# Tuning a minibinder against an M67 family peptidase

The target is an M67 family peptidase from an Acidobacteriota bacterium.

Target sequence: MARIWCPVFWALSTFGIGNIMSYSSVESVKITRGVIAEILQHARQCAPNECCGLLVGRGEIIERVYRLSNIAEDPRRRYFADPRELFQYQKRMRARREKLLGIYHSHPQSAAVPSPTDIEQAFYPEAVYVIVSLGPRPQVRAYRIVGGEAKEMVYEIVDDAPPRCAGPSTELAK

Starting binder: MSEKERRLRELLRKYFEQGGAGGLIEELRELFSQEEIDELDDDPRFVEIYKEVREEYRRKLRLR

This is the structural model for those sequences.
Amino acid sequence: MARIWCPVFWALSTFGIGNIMSYSSVESVKITRGVIAEILQHARQCAPNECCGLLVGRGEIIERVYRLSNIAEDPRRRYFADPRELFQYQKRMRARREKLLGIYHSHPQSAAVPSPTDIEQAFYPEAVYVIVSLGPRPQVRAYRIVGGEAKEMVYEIVDDAPPRCAGPSTELAK
Amino acid sequence: MSEKERRLRELLRKYFEQGGAGGLIEELRELFSQEEIDELDDDPRFVEIYKEVREEYRRKLRLR
Repeated sequence: MARIWCPVFWALSTFGIGNIMSYSSVESVKITRGVIAEILQHARQCAPNECCGLLVGRGEIIERVYRLSNIAEDPRRRYFADPRELFQYQKRMRARREKLLGIYHSHPQSAAVPSPTDIEQAFYPEAVYVIVSLGPRPQVRAYRIVGGEAKEMVYEIVDDAPPRCAGPSTELAK
Repeated sequence: MSEKERRLRELLRKYFEQGGAGGLIEELRELFSQEEIDELDDDPRFVEIYKEVREEYRRKLRLR
């Protein structure tokens, strides 16, 4: 039996005007302002080719970008991450205690919506898939892709962390 | 050809066939120690295996 469920935002807009709905706050993801700026810059620099990369952080906030080379045969229409760079980055992430939180790529000439191929090739159900479009108004949109279906996520842009202050241990250094 | 080389080749083929969209590092952790994974990109045998699999895949795309 198939059931059609309205998206949380759509249902909220039709059901309660002006109501504050906290039900979706657990589903949101936080991305630093620096990350947003960097993925947009990367996309602009690679256009009309697609760009791609890894989105990482030490906790649940996406706070660092690792750019990947796109080695696809047709880079205007596809992205294909270089596995040698993946090996190099996994080593660096482990040394820095960083986790893979998401994967991004760009659509320089189309909307920030996953293609059927993007959905078919999404192998990380726990990852945030971020798509950057460059049309007349650049957009950064986030998705969870599970079981062949993409569901758009809400994300919050947060300020970058202060430079290299260690967390709680900084207070002990005094 | 060692068994590690054969398995690495199989994983790389899978990665290329799946469009480069993930899973490679996670699957490597099931087959190799973390120390082995950390050294792969510096290993000349890995570099040769990578180049061979990539060229094999590129030929396959041209034949489509």

All structures and binding changes described here are computational predictions, not laboratory observations.

## The helices and the first loop

With Y15F/Q34D/R54A, the binder is expected to bind much less tightly. Originally, its Tyr15 hydrogen-bonds to the target's Ala81 backbone, its Gln34 bonds to target Gln90, and its Arg54 rests on target Ile71. The mutant has no reliable bound structure, so no single change can be blamed.

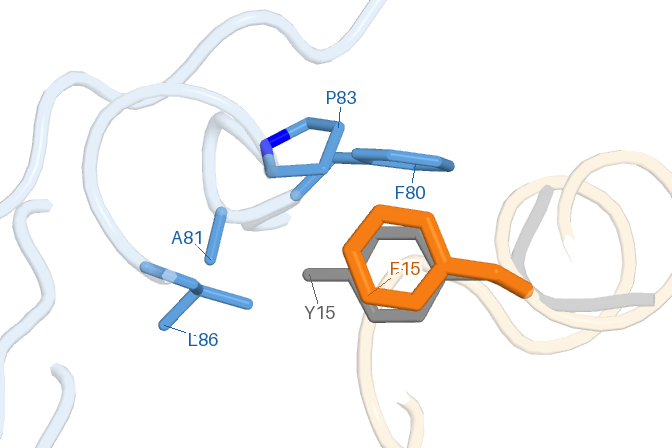
Y15F overlaid on the starting pose near target Phe80, Ala81 and Pro83, with the old side chain gray, the new one orange and target residues blue. The close-ups each come from a single predicted structure, whose polar contacts are dashed; some don't hold up in repeat predictions, and the text doesn't count them.

Adding A21K/F46D should make binding tighter. Binder Ala21 lies against target Gln121 and Phe123, whereas Lys21 hydrogen-bonds to Gln121 and the target's Tyr79 backbone. These bonds may outweigh the loss of binder Phe46's packing against target Phe87. This mutant becomes the current lead.

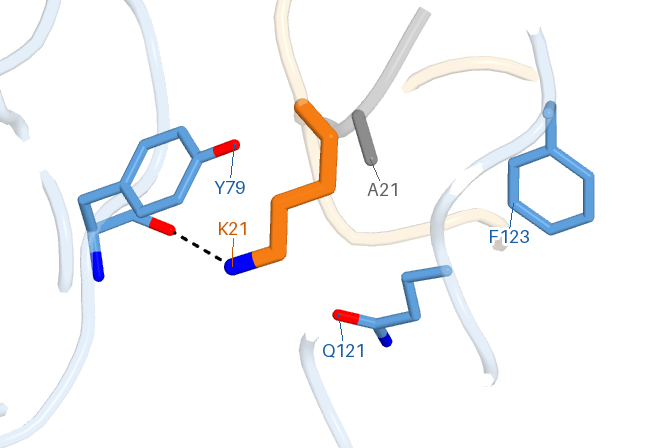
A21K beside target Tyr79, Gln121 and Phe123.

The prediction for L8Y/R29K is a setback. Binder position 8 still touches target Phe87, and position 29 still only grazes target Gln90, so the contacts offer little explanation.

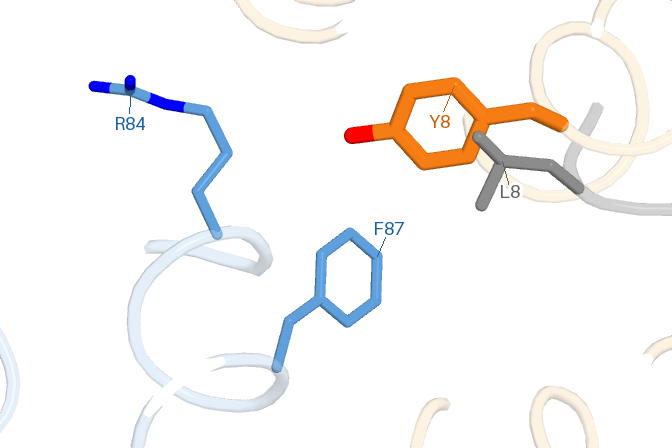
L8Y beside target Arg84 and Phe87.

As a result of G23R/D43Y/D46F, predicted affinity increases greatly. Where binder Gly23 offered only a backbone hydrogen bond, Arg23 lies against target Phe123 and Tyr124 and forms a salt bridge with Glu126. Binder Tyr43 and the restored Phe46 replace aspartates that had no lasting contacts, and both cover target Arg84 and Phe87. Aromatic rings plausibly suit that surface, though the pose also shifts and the credit cannot be divided. All three changes enter the current lead.

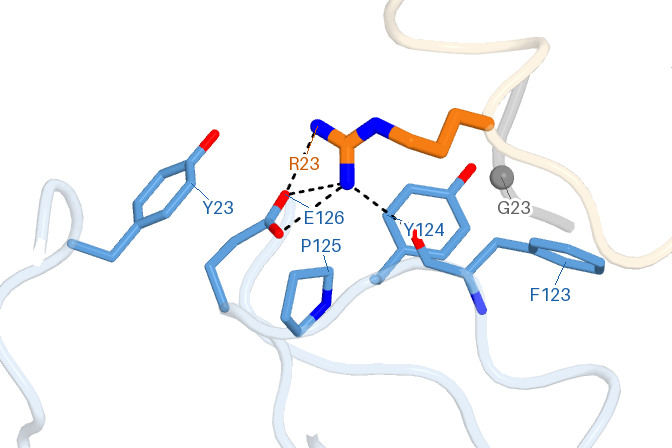
G23R beside target Phe123, Tyr124 and Glu126.

With D38E/K51D, the binder is expected to bind about as tightly. Its longer Glu38 reaches target Arg94 for a salt bridge that Asp38 lacks in the current lead, while its position 51 stays out of contact. An exposed ion pair may barely repay the cost of displacing water. Neither change is kept.

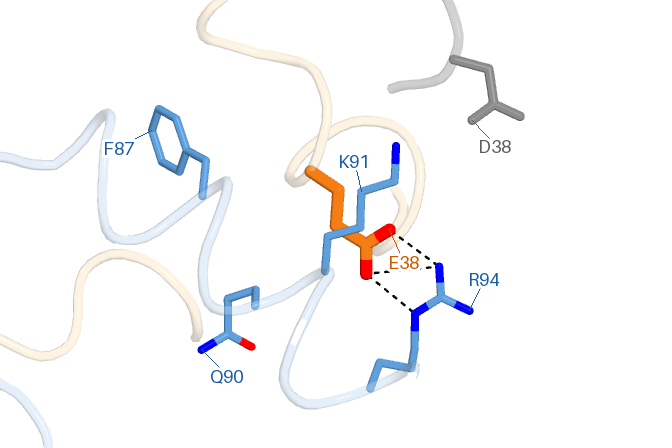
D38E near target Gln90, Lys91 and Arg94, with the earlier binder overlaid on the new pose.

Adding F16Y/K21M should weaken binding. Either ring at binder position 16 meets target Phe80. Binder Met21 trades lysine's hydrogen bonds for hydrophobic contacts, including target Leu54, Leu86 and Ile103, while binder Arg23 loses its hold on target Tyr124 and Glu126. Burying methionine may rearrange the loop unfavorably.

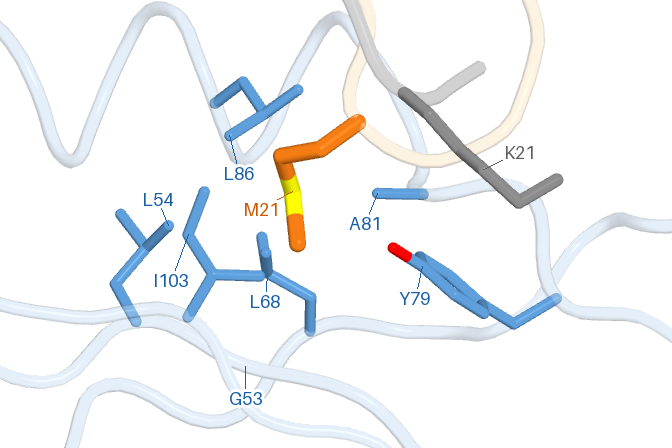
K21M among target Leu54, Tyr79, Leu86 and Ile103.

For G20D/F46Y, the forecast is a major setback. In the current lead, Gly20 bonds backbone to backbone with target Ala81, and Phe46 sits against target Pro83, Arg84 and Phe87. Aspartate might strain the loop, or the added hydroxyl might fit poorly, but the mutant cannot be placed reliably enough to tell.

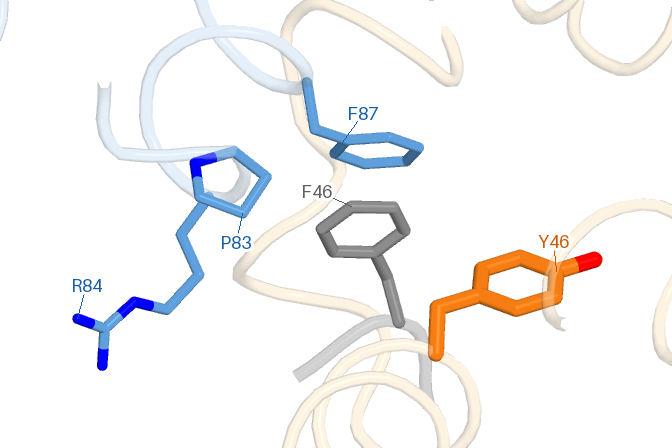
F46Y overlaid on the earlier pose near target Pro83, Arg84 and Phe87.

## The binder's third helix

As a result of L40E/K51D, computed affinity increases. Neither binder position contacts the target steadily before or after, although binder Asp42 now meets target Phe87. The benefit may be indirect, through helix position or overall charge. Both changes join the current lead.

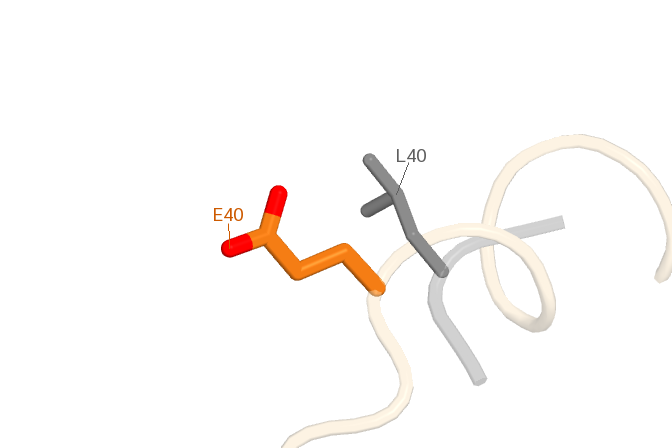
L40E, with no target residue close enough to draw.

## The target surface around Ala81 and Pro83

With Y15M/E39D, the binder is expected to bind far less tightly. Its Tyr15 had packed against target Phe80, Pro83 and Leu86 while bonding to Ala81, whereas its Glu39 only brushed target Lys91. Losing tyrosine is the likelier cause, though the mutant's placement is uncertain.

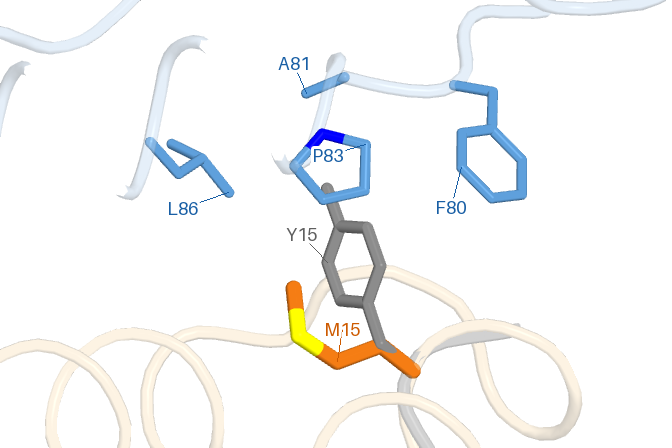
Y15M overlaid on the earlier pose near target Phe80, Ala81, Pro83 and Leu86.

Adding Y15E/Y50F should make binding much weaker. Glutamate brings charge to a largely nonpolar patch, and binder Tyr50, which rested on target Pro83 and Arg84, loses its hydroxyl. Again no dependable complex emerges. Every mutant replacing binder Tyr15 fares badly, suggesting that its ring and hydroxyl both matter, although each carries other changes too.

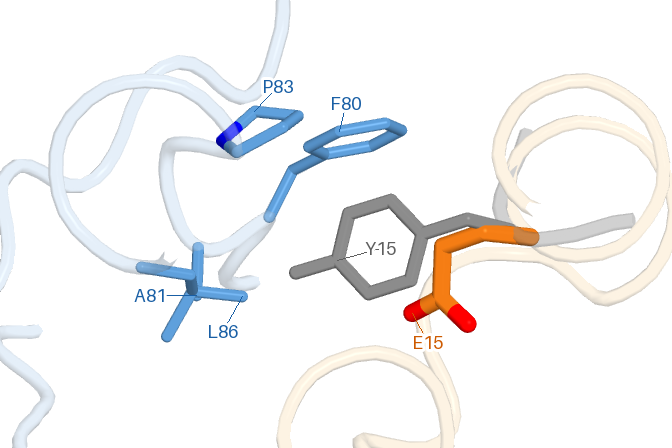
Y15E overlaid on the earlier pose near target Phe80, Ala81, Pro83 and Leu86.

## The binder's first loop and second helix

The prediction for R23Y/L28N is a large setback. Binder Tyr23 still touches target Tyr124 but lacks arginine's contacts with Phe123 and Glu126. Binder Asn28 gives up leucine's packing against target Leu86, Phe87 and Gln90. Lost charge pairing and lost hydrophobic contact could both contribute.

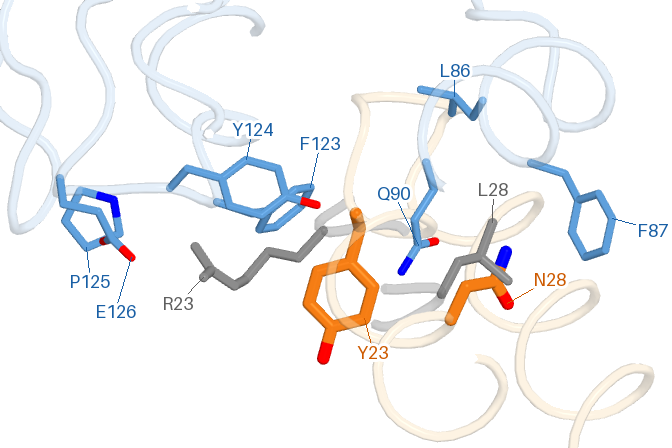
R23Y/L28N near target Leu86, Phe87, Gln90, Phe123, Tyr124 and Glu126.

After K21A/E39M, modelled affinity roughly holds. Binder Ala21 loses lysine's hydrogen bonds to target Tyr79 and Gln121, while binder Met39 settles against target Lys91, which glutamate only skimmed. Either the effects offset each other or lysine is dispensable in this setting. The current lead is unchanged.

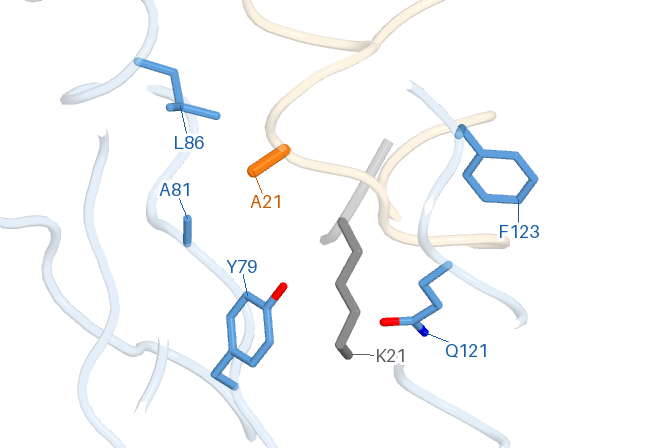
K21A near target Tyr79, Ala81, Leu86 and Gln121.

With L24M/L28S, the binder is expected to bind less tightly. Its Met24 preserves leucine's contacts with target Pro83 and Leu86. Its Ser28 hydrogen-bonds to target Gln90 but no longer covers Leu86 and Phe87, probably a poor exchange on this hydrophobic surface.

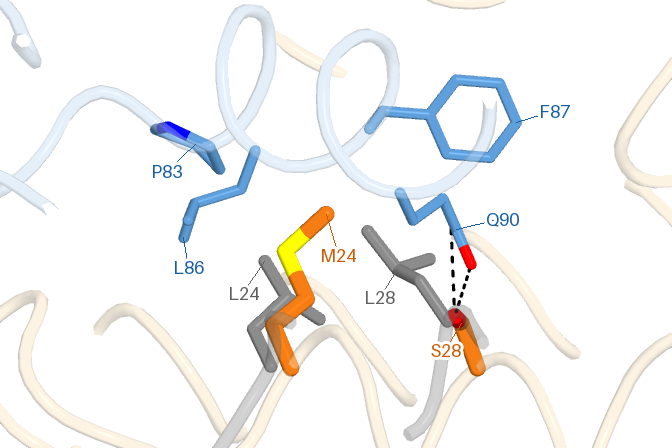
L24M/L28S beside target Pro83, Leu86, Phe87 and Gln90.

Adding G20P/L28M should weaken binding sharply. No trustworthy bound structure results, so any explanation is tentative. Proline lacks glycine's flexibility and amide hydrogen, which could disrupt the backbone bond to target Ala81. Methionine may also fit target Leu86 and Phe87 less well than binder Leu28 does.

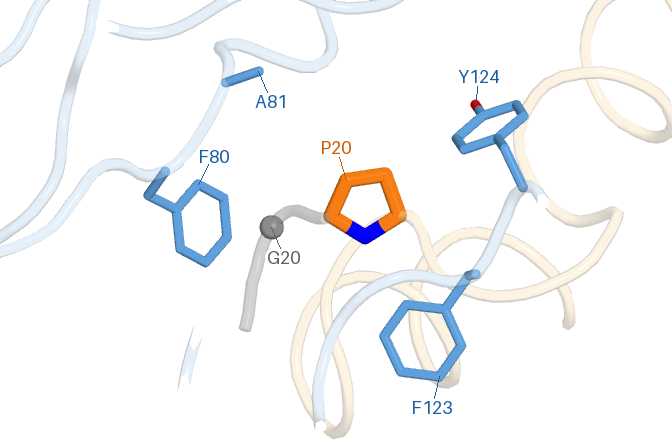
G20P overlaid on the earlier pose near target Phe80, Ala81, Phe123 and Tyr124.

For G19Y/R23V, the computed result is a severe setback. Binder position 19 hardly reaches the target as either residue. Binder Val23 touches target Ile103 and Tyr124 but forfeits arginine's contacts with Phe123 and Glu126, suggesting that a short, uncharged side chain serves poorly here.

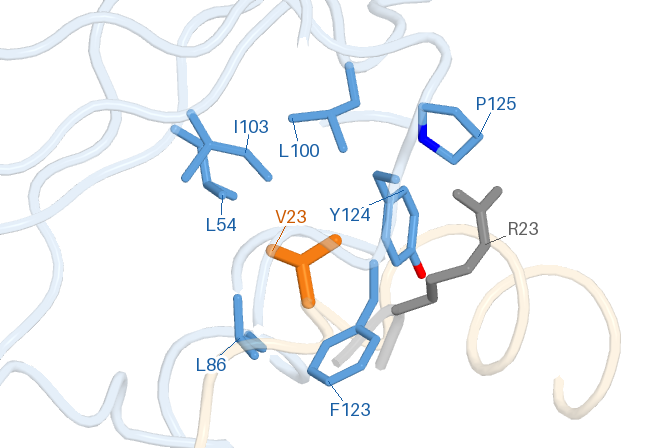
R23V near target Ile103, Phe123 and Tyr124.

After R23K/R29H, predicted affinity stays about level. Binder Lys23 keeps the packing against target Phe123 and Tyr124 without the salt bridge, so length and positive charge may matter more than that particular bond. Binder position 29 moves from target Gln90, Met93 and Glu98 to Arg94. Neither change is kept.

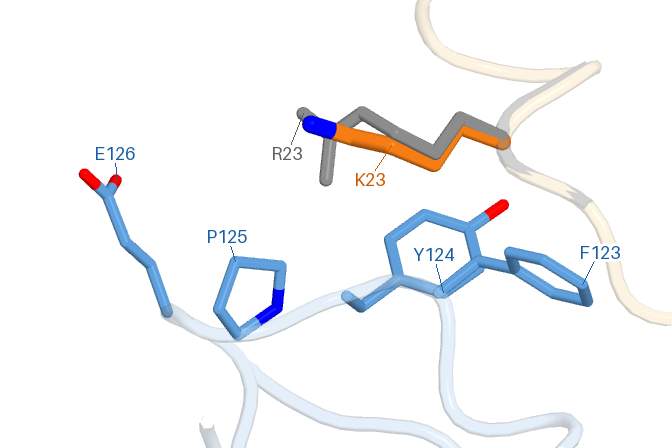
R23K beside target Phe123, Tyr124 and Glu126.

## The whole interface

The best design overall carries A21K/G23R/L40E/D43Y/K51D and is predicted to bind far more tightly than the starting binder.

Final binder: MSEKERRLRELLRKYFEQGGKGRLIEELRELFSQEEIDEEDDYPRFVEIYDEVREEYRRKLRLR

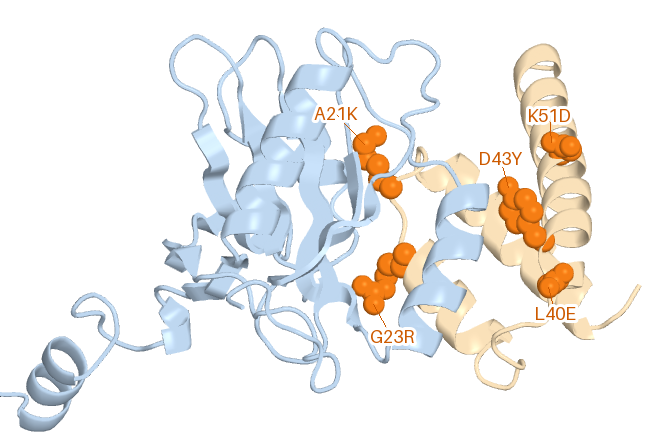
The final complex, with the target pale blue, the binder pale orange and the side chains that differ from the start as orange spheres.

The predictions favor a binder that covers the target's helix from Pro83 to Gln90 with hydrophobic side chains: aliphatic Leu24, Ile25 and Leu28, and aromatic Tyr43 and Phe46. They also favor keeping binder Tyr15 and Gly20, which both hydrogen-bond to the target's Ala81 backbone, and placing arginine or lysine at binder position 23, against target Phe123 and Tyr124. Binder position 21 appears to accept lysine or alanine more readily than methionine.

The same predictions argue against replacing the binder's Tyr15 or Gly20, putting small polar residues at its position 28, or removing the long, positive side chain at its position 23. Because every mutant combines changes, these preferences for individual positions remain inferences.